Side-chain replacements in a minibinder against a bacterial tRNA-binding domain protein

The target was a bacterial tRNA-binding domain-containing protein: MTTITYEEFERVNLRSGTIVKVEEFPRAKKPAFKVWADFGPEIGVLQTSAQVTVHYTPQFLIGRQIVGCVNLGEKNIAGFTSQFLLVGFADESGAICLITVDPKVPNGQKMH

The starting design was a 63-residue minibinder: VLSRRERAEEFELFFEVLRQYKEAGYSMEYINKLLDVFASDLDDEEEAEEFRRALLARLYRRR

Predicted structure:
């Protein structure tokens, strides 16, 4: 297992955010949602596409506090610009399970 | 595209998110920015402004 430095860890800009909007994404090649998350006043609201349709509905996602990586640059996926990575873990079936913060924290807090 | 029922459900979920933001001390100016994100689907500027006005009135109403 390769060791990284603390400086290398700090360069990965992981932030707390709250999902404020979710839309279906029928043009995506794999099942996905369009997700907007508020990462606080400094960063603002960012959008992404996320393959989180197995365990989640828009109803369960809206209002959820999540973790996003905000410094990977933008990517265009099926005509939709993704601005952050919504992070999670694959379960036994390969479906994504999201990370949340408990207790809740202010949006935009950097992971350290 | 969402049905009327699905849109009404998303509206109520979004309103509850904004209610929690207000309780946490977020400014009306910040809440307006979130409203812009949610209202981005509305093509009609007058409809979007009515939506914003109605939701802010509901959020900040006084007895």
């Amino acid at each position: 297992m390769t060791t990284i430095t603390y400086e290398e860890f700090e360069r990965v800009n992981l932030r707390s955010g709250t999902i404020v909007k979710v839309e279906e994404f029928p043009r995506a090649k794999k099942p996905a949602f369009k997700v907007w998350a508020d990462f606080g006043p400094e960063i603002g609201v960012l959008q992404t596409s996320a393959q989180v349709t197995v365990h989640y509905t828009p109803q369960f996602l809206i209002g959820r506090q999540i973790v996003g990586c905000v410094n990977l640059g933008e990517k265009n996926i099926a005509g939709f610009t993704s601005q952050f990575l919504l992070v999670g873990f694959a379960d036994e079936s390969g479906a994504i399970c999201l990370i949340t913060v408990d207790p809740k924290v202010p949006n935009g807090q950097k992971m350290h | 595209v969402l049905s009327r029922r699905e849109r009404a459900e998303e509206f109520e979920l979004f309103f509850e998110v904004l209610r929690q933001y207000k309780e946490a001390g977020y400014s009306m100016e910040y809440i307006n920015k979130l409203l812009d994100v949610f209202a981005s689907d509305l093509d009609d500027e007058e409809e979007a402004e009515e939506f914003r006005r109605a939701l802010l009135a509901r959020l900040y109403r006084r007895r």

The site lay mostly on the target's strands, with nonpolar Val20, Trp36, Val45 and Ile62 alongside charged Lys21, Glu23 and Asp38. The binder met it with helices 1 and 2. All structures and binding effects were computed predictions, not measurements. Each round began from the best design so far, the parent sequence.

Round 1 combined E10D, L13Y, Y30F and D41P. In the binder, Glu10 grazed target Val22 and Pro58, Leu13 lay against Gln59 and Ile62, Tyr30 hydrogen-bonded to Asp38, and Asp41 formed a salt bridge with Lys21. Predicted affinity was lower, and no reliable complex emerged. Losing the hydroxyl and the salt bridge may have contributed.

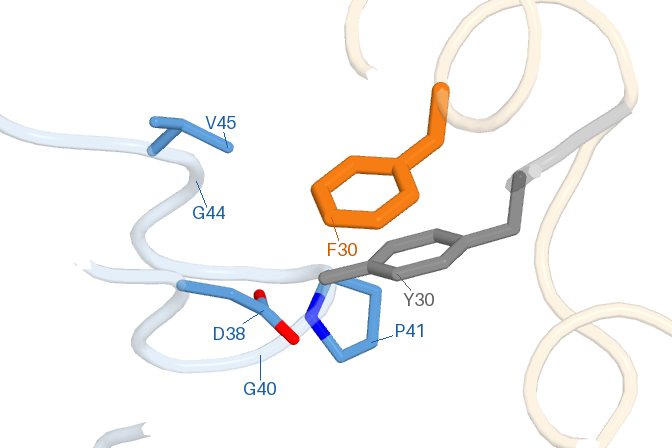
Y30F near target Asp38, Gly40 and Pro41, with the old side chain gray, the new one orange and target residues blue. Only one of the repeated predictions is pictured each time, with dashes for its possible hydrogen bonds; the text counts only contacts that most of the models share.

Round 2 made L13Y, Y26F, V37I and F38Y. Binder Leu13 touched target Gln59 and Ile62, and Val37 met Trp36 and Val45, while Tyr26 only brushed Asn107 and Phe38 skimmed Val20 and Lys21. The variant scored below the parent sequence. Its placement was uncertain, and no single replacement could be blamed.

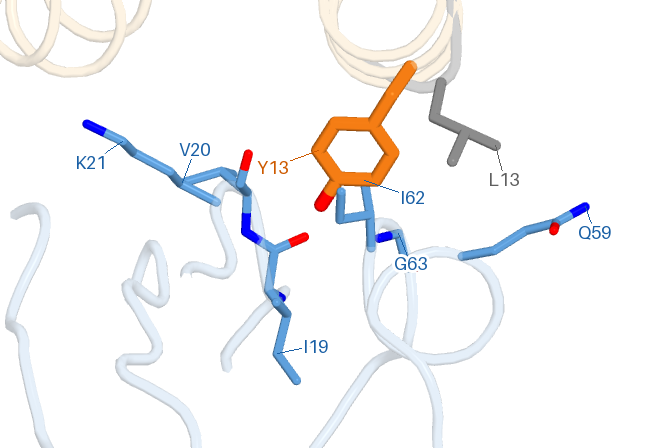
L13Y, overlaid on the earlier pose, near target Gln59 and Ile62.

In round 3, V17I enlarged a helix 1 valine resting on target Ile62. Computed binding went down. The binder had no dependable pose, perhaps because the extra carbon fitted poorly.

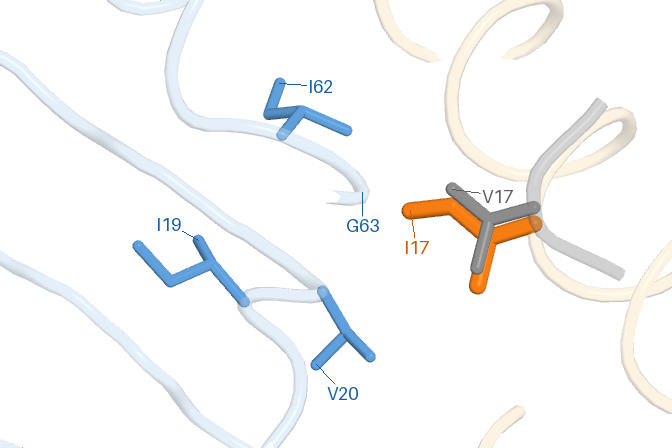
V17I near target Val20 and Ile62.

Round 4 tested Y30I in helix 2, where tyrosine hydrogen-bonded to target Asp38 and covered Gly40 and Pro41. This was predicted to be harmful and left the pose unresolved. Isoleucine offers neither a hydroxyl nor a flat ring, and either loss could have mattered.

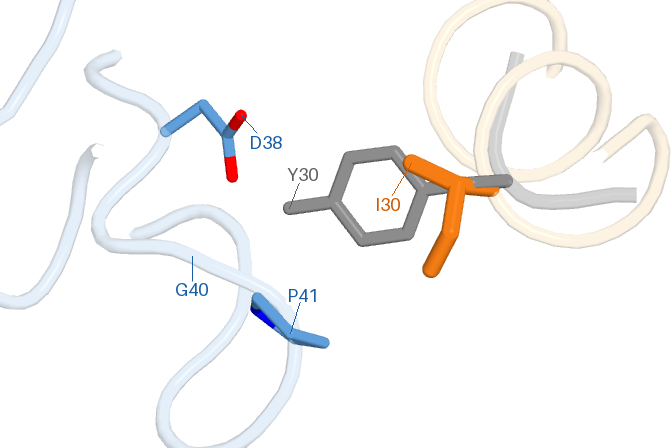
Y30I, overlaid on the earlier pose, beside target Asp38, Gly40 and Pro41.

In round 5, Y21W replaced a helix 1 tyrosine hydrogen-bonded to target Asp38 and Asn107. Predicted affinity was lower, with no clear binding mode. The bulkier indole probably could not reproduce the hydroxyl's bonds.

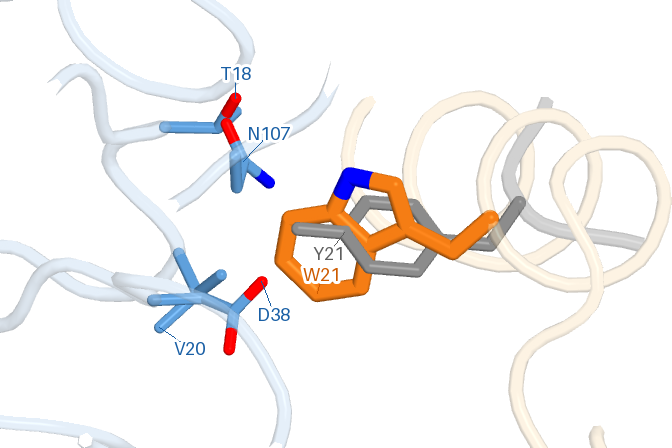
Y21W near target Asp38 and Asn107.

Round 6 introduced V17W at the valine touching target Ile62. It scored below the parent sequence and could not be placed reliably. As with isoleucine, added bulk seemed unwelcome.

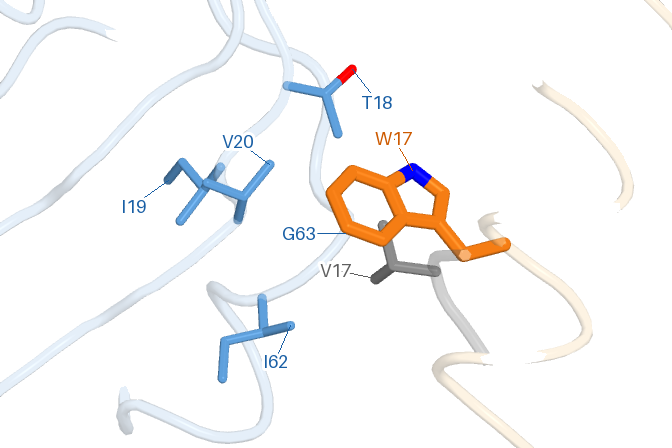
V17W near target Val20, Ile62 and Gly63.

Round 7 made F38W in helix 2, where phenylalanine only skimmed target Val20 and Lys21. Computed binding went up, and the replacement was kept. Tryptophan lay against Lys21 and hydrogen-bonded to the Val20 backbone, suggesting that its ring NH satisfied an exposed strand carbonyl. Binder Glu9, Glu10 and Phe14 also gained contacts with target Gln59, Ile62 and Val20, respectively.

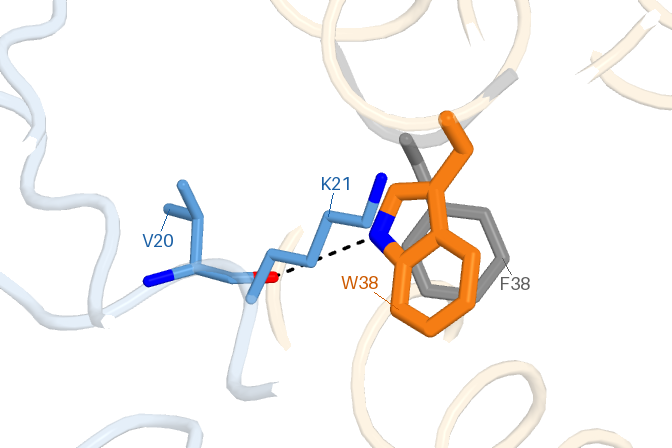
F38W beside target Val20 and Lys21.

Round 8 combined F14Y, Y21D and D41Y. Binder Phe14 touched target Val20, Tyr21 bonded to Asp38 and Asn107, and Asp41 paired with Lys21. Predicted affinity was far lower, and the pose was uncertain. A carboxylate facing target Asp38 and the lost salt bridge were plausible causes, though neither was isolated.

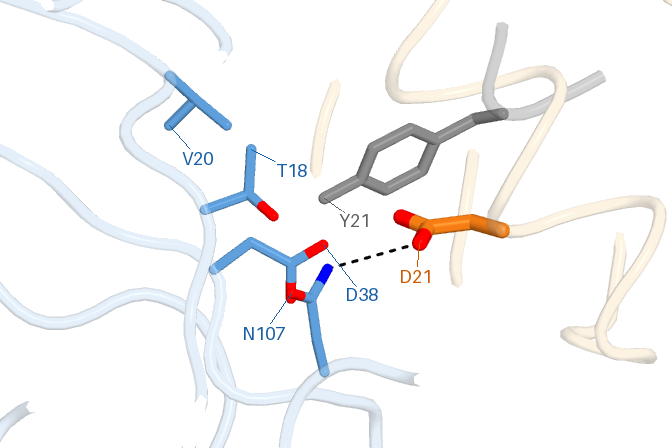
Y21D near target Asp38 and Asn107.

Round 9 brought L2Y, L13F and F14W. Binder Leu2 had no lasting contact, whereas Leu13 met target Gln59 and Ile62, and Phe14 met Val20. Computed binding went down sharply, leaving no trustworthy complex. Two enlarged neighbours may have crowded helix 1 against the target.

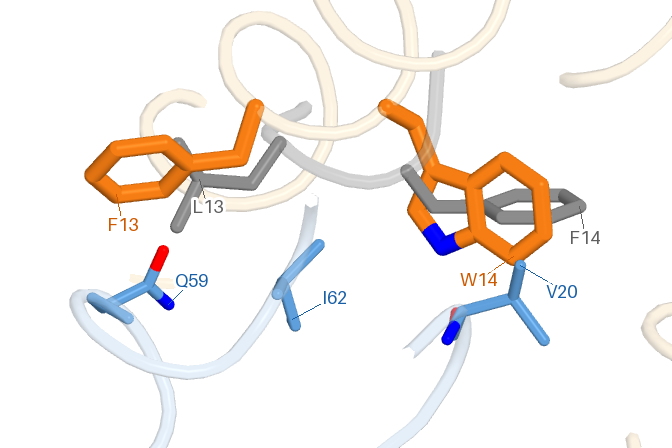
L13F and F14W near target Val20, Gln59 and Ile62.

Round 10 made R19K, L34I and S40D. Binder Arg19 lacked a stable target partner, Leu34 leaned on target Asp38, and Ser40 grazed Lys21. The set was predicted to be helpful and was carried forward. Ile34 still touched target Asp38, while Lys19 and Asp40 held no persistent contact, so the contacts did not explain the gain.

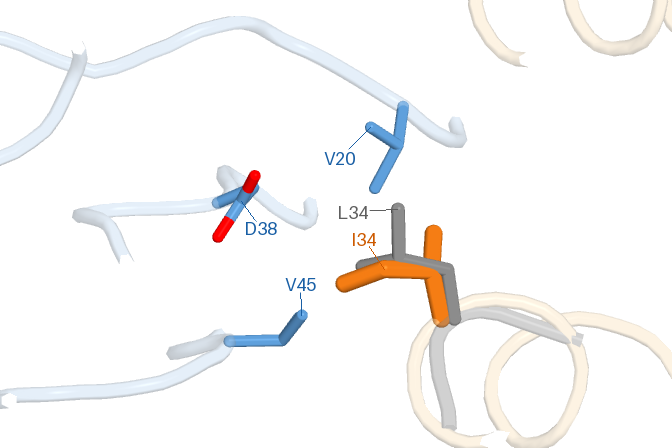
L34I near target Val20, Asp38 and Val45.

Round 11 tested L13F alone, at the leucine against target Gln59 and Ile62. It scored far below the parent sequence, with no settled pose. Every variant with an aromatic residue here had fared poorly, suggesting too little room for a ring.

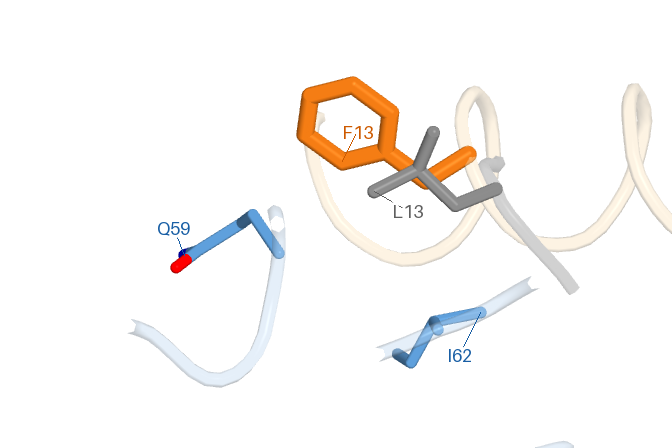
L13F beside target Gln59 and Ile62.

Round 12 combined L2K, F14Y and W38Q. Binder Leu2 had no regular partner, Phe14 touched target Val20, and Trp38 bonded to the Val20 backbone while covering Lys21. Predicted affinity was higher, and all three were kept. Gln38 preserved the backbone bond, suggesting that a donor mattered more than a ring. Tyr14 now met target Lys21 and Ile62, and Lys2 stayed uninvolved. Binder Val17 gained packing against target Val20 and Ile62, while Glu10 lost Ile62 and Tyr30 lost Gly40. No replacement could be credited alone.

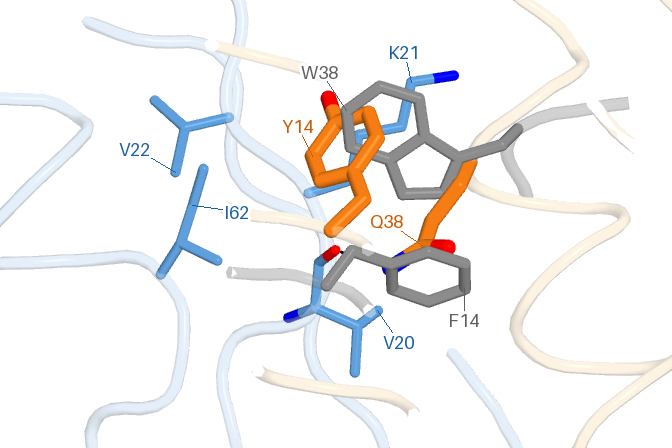
F14Y and W38Q near target Val20, Lys21 and Ile62.

In round 13, Y21R replaced the tyrosine that rested on target Val20 and bonded to Asp38 and Asn107. Computed binding went down. Arginine formed a salt bridge with Asp38 and touched Thr18, but gave up Val20 and Asn107, and binder Val17 lost target Ile62. The charge pair apparently could not compensate, even with new hydrogen bonds from binder Tyr26 and Tyr30.

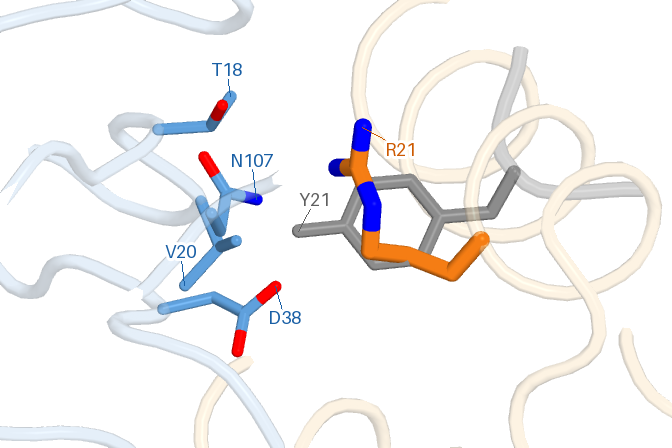
Y21R near target Thr18, Val20, Asp38 and Asn107.

Round 14 repeated V17I, with the valine now touching target Val20 and Ile62. The replacement was predicted to be harmful. Isoleucine kept both contacts and added target Gly63, so lost packing was not the explanation, although crowding remained possible.

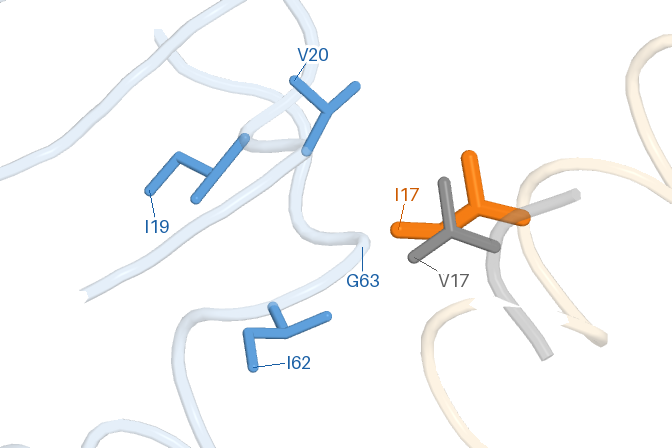
V17I near target Val20, Ile62 and Gly63.

Round 15 made E10D, S27T, A39I and D40E. Binder Asp40 brushed target Lys21, and the others made no sustained contact. The variant scored above the parent sequence and succeeded it. Glu40 lightly touched target Lys21 and Trp36, the other three stayed uninvolved, and binder Val17 exchanged target Val20 for Gly63. These small shifts gave no clear reason for the gain.

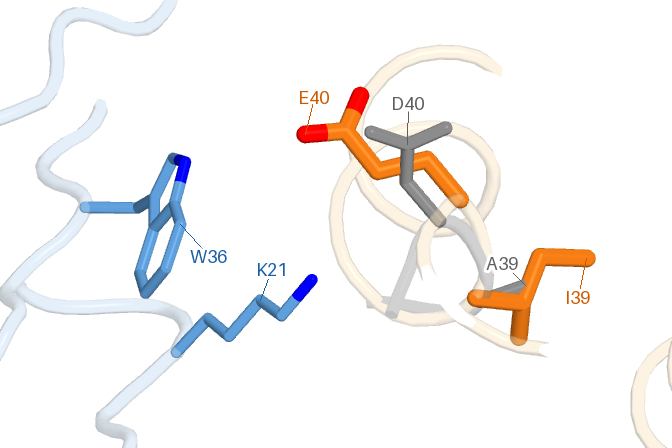
D40E and A39I with target Lys21 and Trp36.

In round 16, L42I altered a loop residue with no consistent target contact. Predicted affinity was higher, and the replacement was retained. Ile42 also had no target partner, but neighbouring Asp41 now pressed against target Glu23, so the β-branched side chain may have repositioned the loop.

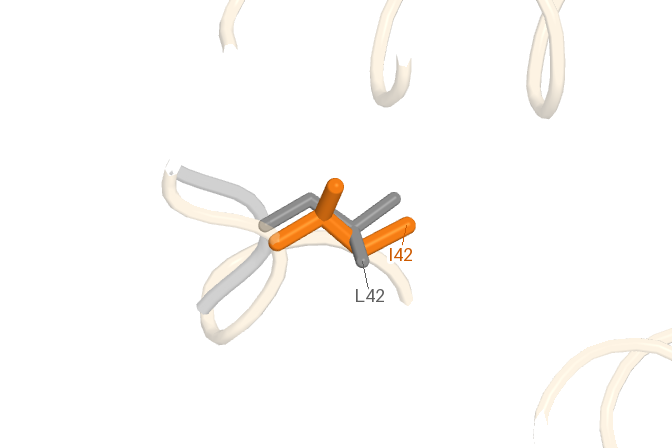
L42I, with no target residue close enough to be drawn.

Round 17 combined L13M, Q20E, Q38N and D41Q. Binder Leu13 touched target Gln59 and Ile62, Gln20 hydrogen-bonded to Lys104, Gln38 bonded to the Val20 backbone, and Asp41 paired with Lys21 near the like-charged Glu23. Computed binding went down. Met13 and Asn38 preserved their contacts, but Glu20 only grazed target Lys104, Gln41 reduced the salt bridge to a hydrogen bond, and Tyr14 lost Ile62. These losses may have outweighed any relief of repulsion from Glu23.

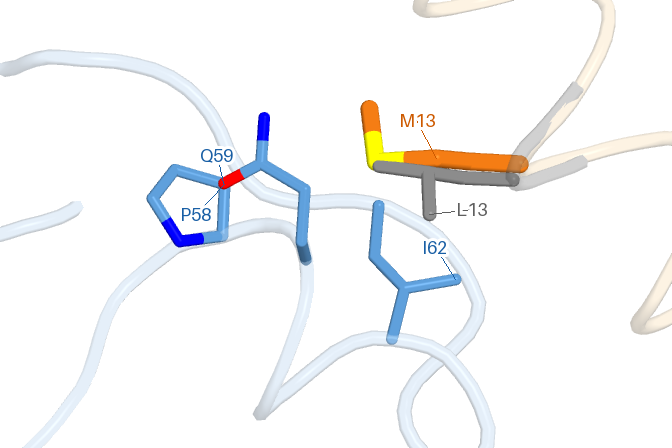
L13M near target Pro58, Gln59 and Ile62.

The best design came from round 16, with predicted affinity far higher than at the start and a confidently modelled interface. It carried L2K, E10D, F14Y, R19K, S27T, L34I, F38Q, A39I, S40E and L42I: VKSRRERAEDFELYFEVLKQYKEAGYTMEYINKILDVQIEDIDDEEEAEEFRRALLARLYRRR

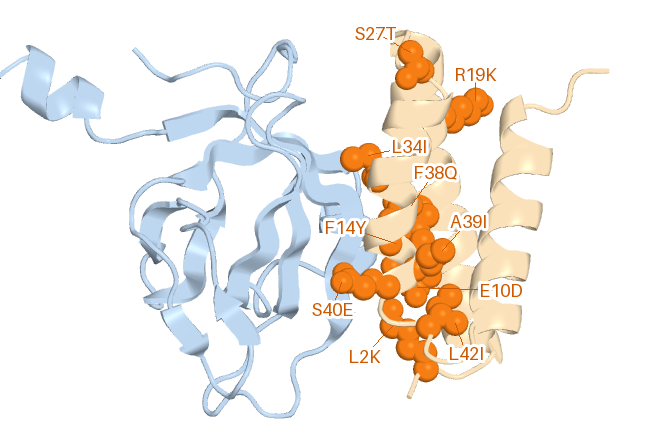
The final complex, with the target pale blue, the binder pale orange and side chains that differ from the start as orange spheres.

On helix 1, the predictions favored modest aliphatic side chains, Leu13 and Val17, against target Ile62, with Tyr14 alongside and Gln20 reaching target Lys104. They favored tyrosines at binder positions 21 and 30, each combining packing with a hydrogen bond to target Asp38. On helix 2, Ile34 and Val37 supplied nonpolar contact with target Val20, Trp36 and Val45, and position 38 did best with a hydrogen-bond donor for the Val20 backbone. An acid at binder position 41 appeared to suit target Lys21, although it was never replaced alone. The predictions disfavored rings at binder position 13, added bulk at 17 and loss of the tyrosine at 21 or 30, even where arginine at 21 offered a new salt bridge.